The target is a phosphoadenosine phosphosulfate reductase family protein from Lachnospiraceae.

Target sequence: MLCNNCKEELTQDNVYPSDRRYCADCGQKHALYLQERRQTLASLRDMNLESKIVQTRYFIRQAVMEFGLDKVYISYSGGKDSTVLSHIAKQMYPDILHLFSNTTNEYPETIRHIRWEKEENGTNLITVLPIDAKGEMWTFKKIIEHYGYPMFSK

Starting minibinder sequence: HEEEIYRLTVRAPGDRRAEGRFYKRNGNDYFVIKFYKGDEYKLTLIFLASKPISKPLAEIIALHFLNQLDQ

Folding the sequences together gives this model.
């Protein structure tokens, strides 16, 4: 068996214990490379997050200044990105309105999380259902035409 | 600058309508709805999103608020 890097024959005396694809020298160099790569990726991730937060605060503030706090809703899905948006918005405006649109094809865990967010965490949130222009719930046929089958298997 | 992704119009009995625009501004997604009855402007609502709001979802949002207008 040959070292993946230097192509020297691997023996029990020269193999890198933590990664047996390499000899000791190449294994150590590879481990250092991976450590440096992880540190670089972490630094880039942190920088991008901070810039995103600054940009997000700016746009929330501009929207509130242009339209008024009582006219601005946070579209909340319960996912990671919408939770970050919600968190930033609540830091700036604790009572900012949130909207969850229930398409009736949501996972049960999502529905329970939205209920918890409103009722226990105190987020100012409303849930919207698919309702036609007459104020009636969409028929089963219309729901399938709009979102596809099987809506109720979730 | 703004990049418009789509527009929509939703109508309801009593000459009510909602005119919606979904656009991206500086990496964030915005949905703005203006409400009218006849020629009379009534109000504007804005919805901030972390991910694109699909047109079907935007129609649900617009209908919800339109149904509350002058009922």
């Amino acid at each position: 068996m040959l070292c993946n890097n230097c192509k020297e024959e691997l023996t029990q005396d020269n193999v890198y214990p933590s990664d047996r694809r390499y000899c000791a020298d190449c294994g150590q160099k590879h481990a250092l490379y991976l450590q440096e790569r992880r540190q670089t990726l972490a630094s880039l991730r942190d920088m991008n997050l901070e810039s995103k937060i600054v940009q997000t605060r700016y746009f929330i503030r501009q929207a509130v200044m242009e339209f008024g706090l009582d006219k601005v809703y946070i579209s909340y899905s319960g996912g990671k990105d919408s939770t970050v948006l919600s968190h930033i918005a609540k830091q700036m405006y604790p009572d900012i309105l949130h909207l969850f649109s229930n398409t009736t094809n949501e996972y049960p865990e999502t529905i329970r999380h939205i209920r918890w967010e409103k009722e226990e965490n105190g987020t100012n949130l409303i849930t919207v259902l698919p309702i036609d222009a007459k104020g009636e719930m969409w028929t089963f046929k219309k729901i399938i035409e709009h979102y596809g089958y099987p809506m109720f298997s979730k | 600058h703004e990049e418009e992704i789509y527009r929509l119009t939703v109508r309801a009995p009593g000459d009510r309508r909602a005119e919606g625009r979904f656009y991206k501004r500086n990496g964030n997604d915005y949905f703005v709805i203006k409400f009218y009855k006849g020629d009379e402007y009534k109000l504007t609502l804005i919805f901030l999103a972390s991910k694109p709001i699909s047109k079907p979802l935007a129609e649900i949002i617009a209908l919800h608020f339109l149904n509350q207008l002058d009922q």

All structures and binding outcomes here are computed predictions, not experimental measurements.

The first variant changes the binder from S to N at position 50 and F to Q at position 65. Loop residue S50 touches target D81 and L85 and hydrogen-bonds to the S82 backbone, while helix residue F65 rests against target Y73, L99 and I126. One would expect this variant to bind far more weakly than the start. It has no reliable placement, perhaps because glutamine suits a hydrophobic patch poorly, though either swap could be responsible. The start remains the current lead.

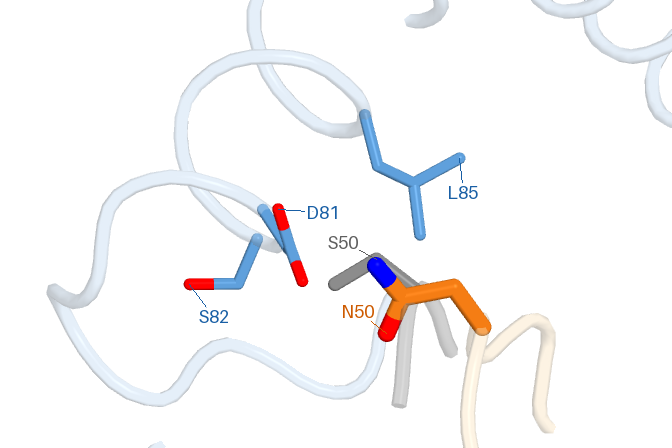
S to N at position 50, with the old side chain gray, the new one orange and target D81, S82 and L85 blue. Here and below, any dashes link polar atoms that lie close in one sampled model; the text counts only contacts that most of the models share.

Next come R to S at position 11, Y to F at position 30 and L to E at position 45, all on binder strands. R11 grazes target A133, Y30 lies against target F59, and L45 meets target K71 and Y73. For the complex, this is a predicted affinity-enhancing change, and all three swaps enter the current lead. S11 and F30 keep the same partners, while E45 only brushes target D70, K71 and Y73. Binder V32 and T44 lose target F67, and binder F65 loses target I126. These contacts do not explain the gain.

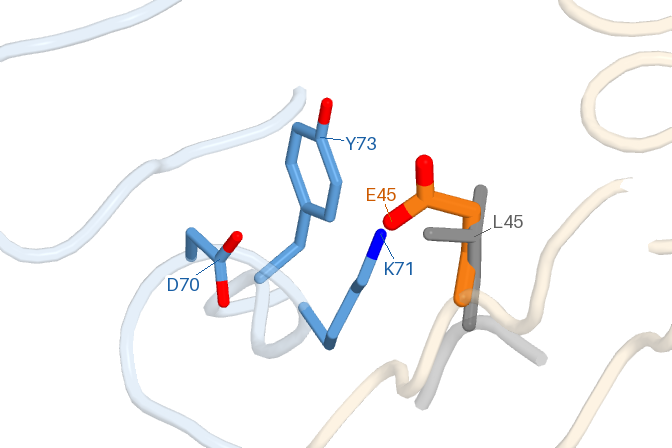
L to E at position 45, beside target D70, K71 and Y73.

R to V at position 25 is paired with L to F at position 63. In the current lead, loop residue R25 forms a salt bridge with target E66, and helix residue L63 touches target D132 and A133. In this model, the pair appears to leave the binder much worse at binding. V25 meets target F59, F63 keeps the leucine's partners, and binder L48 loses target A63. The missing salt bridge or the bulkier ring may be the cost.

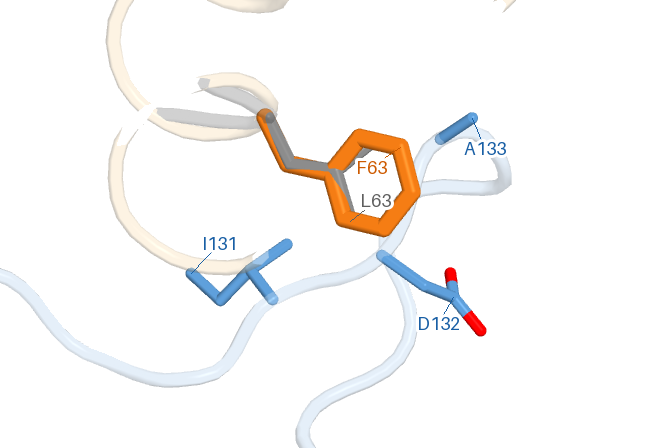
L to F at position 63 near target I131, D132 and A133, with the old binder overlaid on the new pose.

On the binder's fourth strand, a variant combines E to Y at position 45 and L to W at position 48. E45 makes only glancing contact. L48 nestles among target F59, I60, A63, V72 and I74, and its backbone hydrogen-bonds to those of target Y73 and S75. This form is predicted to perform far worse than the current lead. No dependable complex emerges, plausibly because tryptophan overfills the leucine's pocket and disrupts the strand pairing.

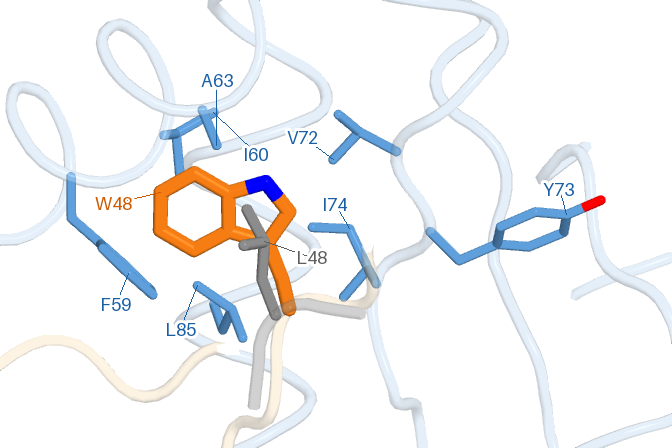
L to W at position 48, overlaid on the earlier pose among target F59, I60, A63, V72 and I74.

Another variant carries D to E at position 29, F to N at position 30 and E to K at position 45. Binder D29 skims target F59, F30 presses against it, and E45 brushes target D70, K71 and Y73. One would expect much weaker binding than with the current lead. N30 still reaches target F59, and K45 gains packing and a hydrogen bond with target Y73. Losing the aromatic ring at position 30 may outweigh those additions.

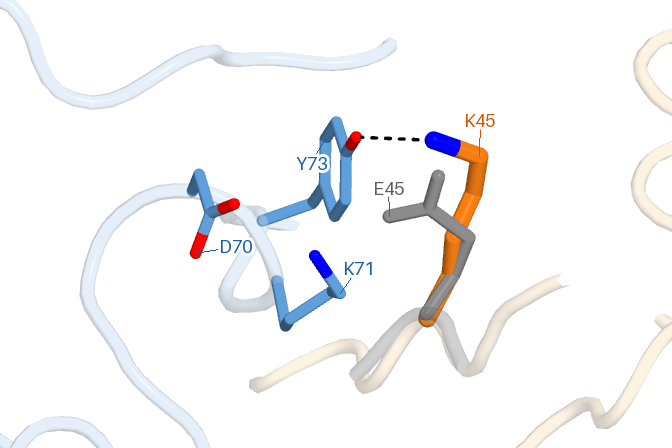
E to K at position 45, beside target D70, K71 and Y73.

I to V at position 46 comes with L to N at position 48. Both original residues pair with the target's backbone, while I46 touches target F67, K71 and V72 and L48 fills its hydrophobic pocket. The change is computed to be strongly affinity-reducing. The binder cannot be placed with confidence. Burying a polar amide is probably costly, and the shorter valine may remove further packing.

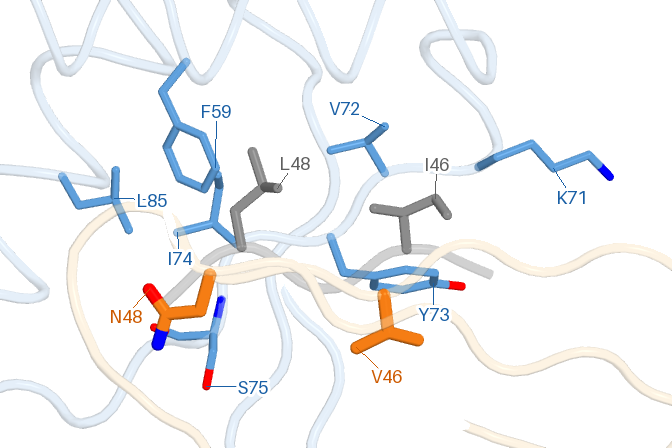
L to N at position 48 and I to V at position 46, overlaid on the earlier pose along target K71 to S75.

The next swaps are D to V at position 29 and I to L at position 46. Binder D29 lightly touches target F59, and I46 sits against target F67, K71 and V72. In this model, they appear to leave the binder worse at binding. V29 has no lasting contact. L46 keeps the backbone bonds but trades packing against target K71 for A63. Isoleucine's branching may suit this strand better, although its effect is not isolated.

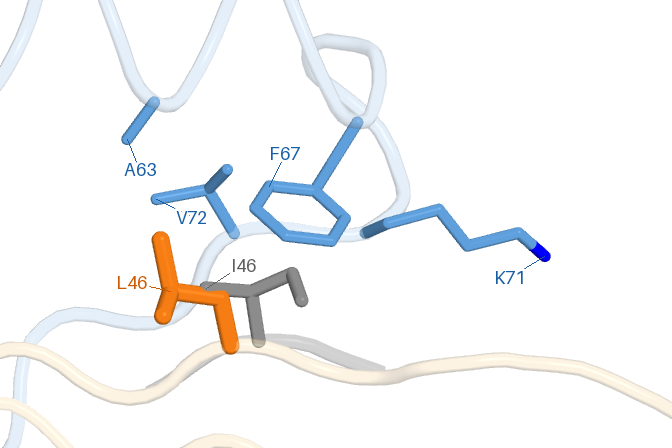
I to L at position 46, among target A63, F67, K71 and V72.

F to I at position 47 and A to P at position 49 also fall on the fourth strand. F47 lies against target Y73 and L99, and A49 grazes target F59, S75 and L85. The modelled form performs far worse than the current lead. I47 touches target Y73 and S75 but misses L99, and P49 makes only faint contact. Likely causes are the lost ring and proline's poor fit to strand geometry.

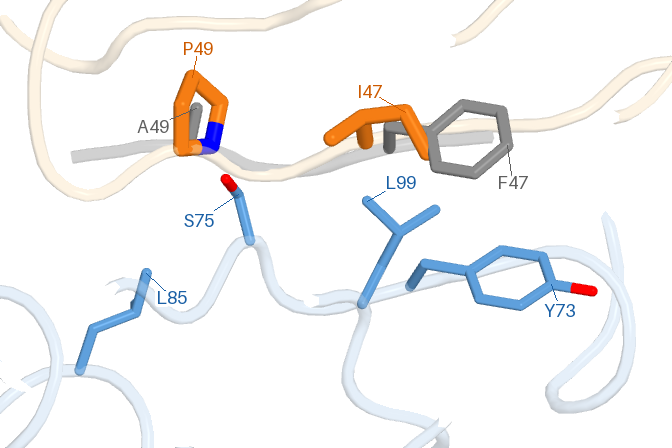
F to I at position 47 and A to P at position 49, near target Y73, S75, L85 and L99.

S to A at position 50 is tried with I to Q at position 60. Binder S50 touches target D81 and bonds to the S82 backbone, while binder I60, on the helix, touches target P130. One would expect this variant to bind more tightly, and it becomes the current lead. Q60 hydrogen-bonds to target Y147 and the backbones of N102 and V128, and lies against L129, P130 and W138. A50 meets target D81 and L85, and binder P56 engages target H146 and Y147. Glutamine plausibly helps by satisfying polar groups that isoleucine cannot, though alanine may contribute.

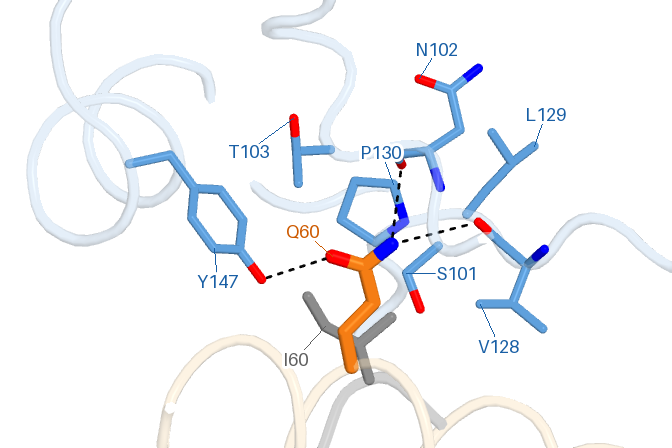
I to Q at position 60, among target N102, V128, L129, P130 and Y147.

Two binder loops change with P to I at position 13 and N to A at position 28. P13 rests on target A133, and N28 on target F59. For the complex, this is a predicted affinity-reducing change. I13 gains a backbone hydrogen bond with target A133 and touches K134, A28 keeps its partner, and binder L63 loses target A133. Proline's rigidity may be worth more than the new bond, but the contacts leave the cause unclear.

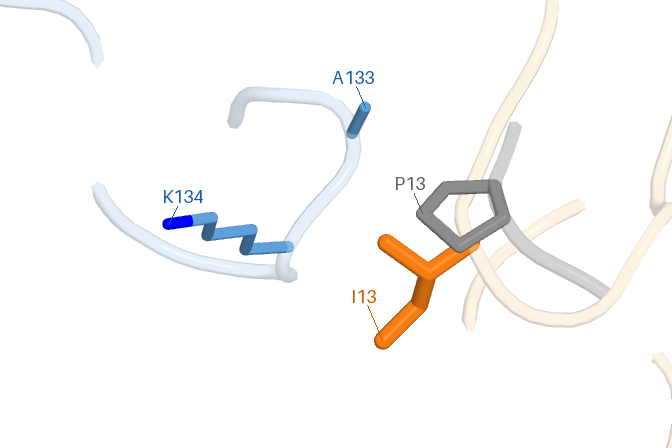
P to I at position 13, beside target A133 and K134.

A further variant has R to L at position 16, R to D at position 25 and L to Y at position 48. Strand residue R16 skims target A133, R25 now leans on target F59, and L48 occupies its pocket. In this model, the binder appears much worse at binding. It finds no convincing position on the target. As with tryptophan and asparagine, a poor match to the leucine's pocket is a reasonable suspect.

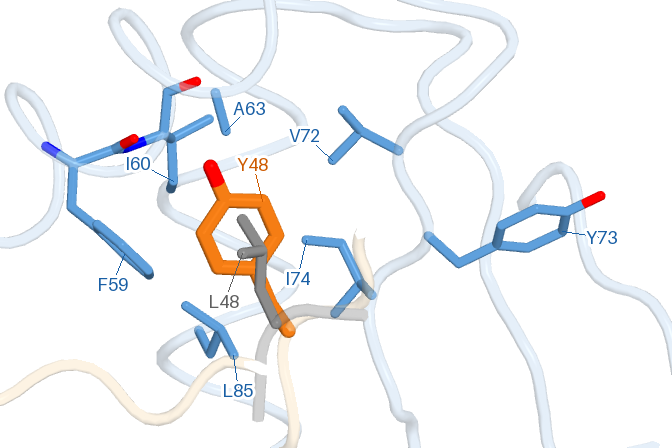
L to Y at position 48, overlaid on the earlier pose among target F59, I60, A63, V72 and I74.

R to Y at position 16 joins Q to S at position 60 and F to W at position 65. Binder R16 grazes target A133, Q60 bonds to target N102, V128 and Y147, and F65 touches target Y73 and L99. This form is predicted to perform far worse than the current lead. Y16 has no stable partner, W65 adds target I126, and S60 keeps only target P130. Binder P56 also loses target H146 and Y147. Serine is probably too short to maintain glutamine's hydrogen bonds.

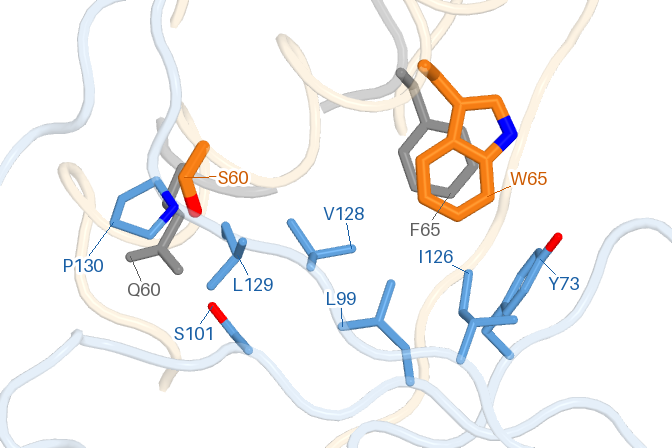
Q to S at position 60 and F to W at position 65, near target Y73, L99, I126, V128 and P130.

E to L at position 45 accompanies L to I at position 57. Binder E45 brushes target D70, K71 and Y73, and helix residue L57 touches target S101. One would expect tighter binding, and both swaps join the current lead. The restored L45 lies against target K71 and Y73, I57 adds target Y147, and binder K51 gains a salt bridge with target D81. Fuller packing at either site could explain the gain, so the earlier glutamate may simply have traveled with helpful swaps.

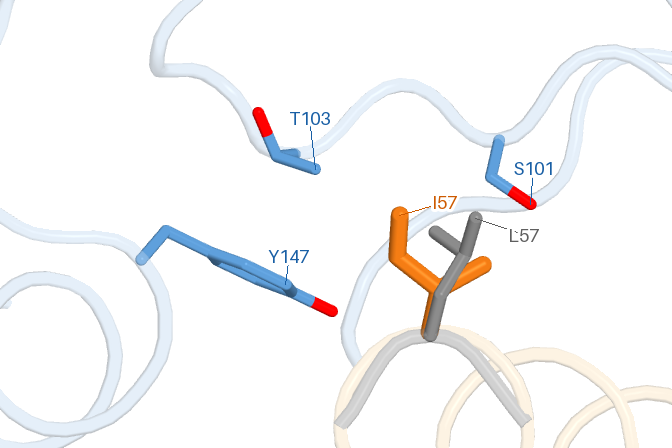
L to I at position 57, near target S101, T103 and Y147.

The next pair is L to V at position 45 and A to S at position 50. Binder L45 contacts target K71 and Y73, and A50 contacts target D81 and L85. The change is modelled as affinity-reducing. V45 keeps only target Y73. S50 regains its bond to target S82 but loses L85, and binder K51 parts from target D81. The recovered hydrogen bond apparently does not repay the lost packing and salt bridge.

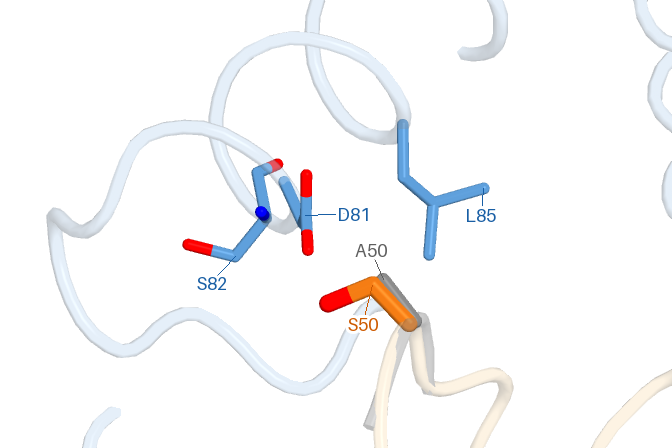
A to S at position 50, beside target D81, S82 and L85.

F to Q at position 30 is combined with P to K at position 56. Binder F30 rests on target F59, while helix residue P56 touches target H146 and Y147, with a backbone hydrogen bond to the latter. In this model, the swaps appear to leave the binder far worse at binding. Q30 only skims target F59, K56 holds no steady contact, and binder Q60 loses its bond to target N102. Despite new contacts elsewhere, losing close packing against the target's rings is the likely cost.

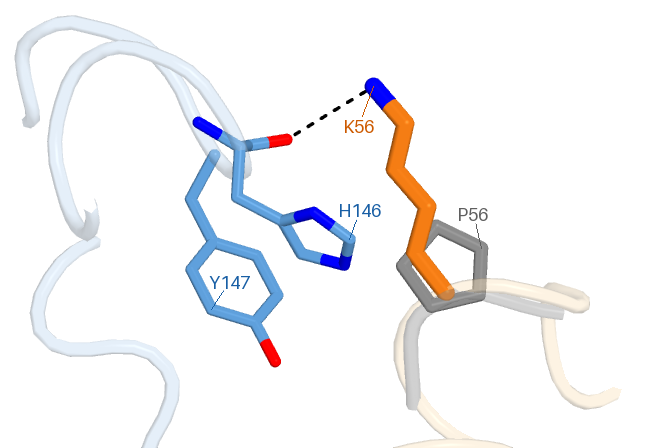
P to K at position 56, beside target H146 and Y147.

Another variant brings F to T at position 30 and Q to K at position 60. Binder F30 covers target F59, and Q60 bonds to target N102, V128 and Y147. Its predicted performance is far below that of the current lead. No trustworthy arrangement results. Lysine adds charge and cannot accept hydrogen bonds as glutamine does, and threonine lacks a ring, so both could hurt.

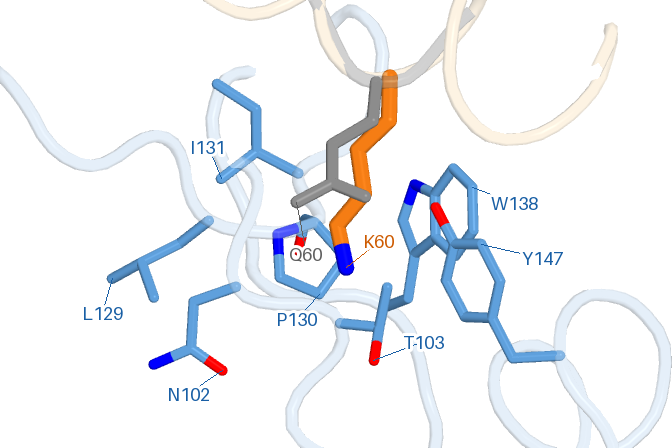
Q to K at position 60, overlaid on the earlier pose near target N102, P130, W138 and Y147.

F to R at position 30 is tried with H to Q at position 64. Binder F30 contacts target F59, and helix residue H64 lies against target V128. For the complex, the change is predicted to be strongly affinity-reducing. The binder's placement is too uncertain to read contacts from. Replacing flat rings with flexible polar chains may loosen both sites.

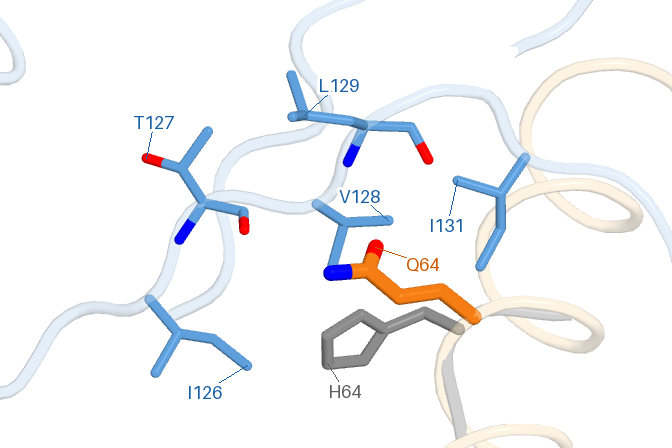
H to Q at position 64, overlaid on the earlier pose near target I126, V128 and I131.

The best design overall is the current lead, which has a confidently modelled interface and is predicted to bind far better than the start. It carries R to S at position 11, Y to F at position 30, S to A at position 50, L to I at position 57 and I to Q at position 60. Position 45 is back to its original leucine.

Final sequence: HEEEIYRLTVSAPGDRRAEGRFYKRNGNDFFVIKFYKGDEYKLTLIFLAAKPISKPIAEQIALHFLNQLDQ

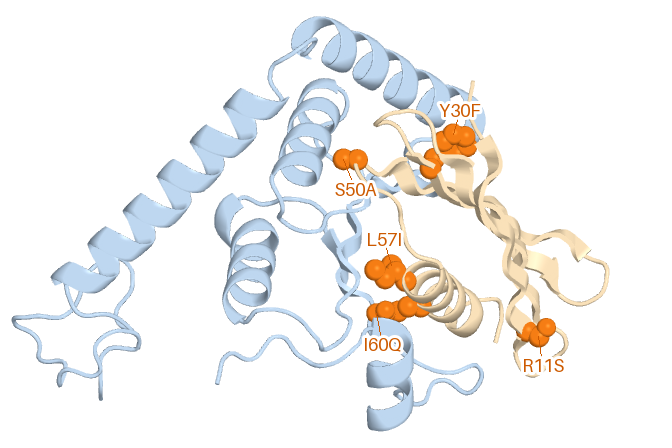
The final complex, with the target pale blue, the binder pale orange and side chains that differ from the start as orange spheres.

The predictions favor a binder strand that pairs with the backbone of target K71, Y73 and S75 and presents well-fitted hydrophobic side chains: I46, F47 and especially L48. Leucine also suits position 45, though glutamate is tolerated. Nearby, they favor binder F30 against target F59, a small A50 by target L85, and K51 opposite target D81.

Along the binder helix, they favor P56 and I57 against target Y147, a neutral amide at position 60 long enough to reach the backbones of target N102 and V128, and the rings of H64 and F65 against target V128, Y73 and L99.

Because swaps always come in groups, each preference is an inference. With that limit, the predictions argue against aromatic or polar residues at binder position 48, proline in the pairing strand, nonaromatic polar residues at 30, lysine at 56, and serine or lysine at 60. Extra hydrogen bonds seem most useful when the surrounding packing survives.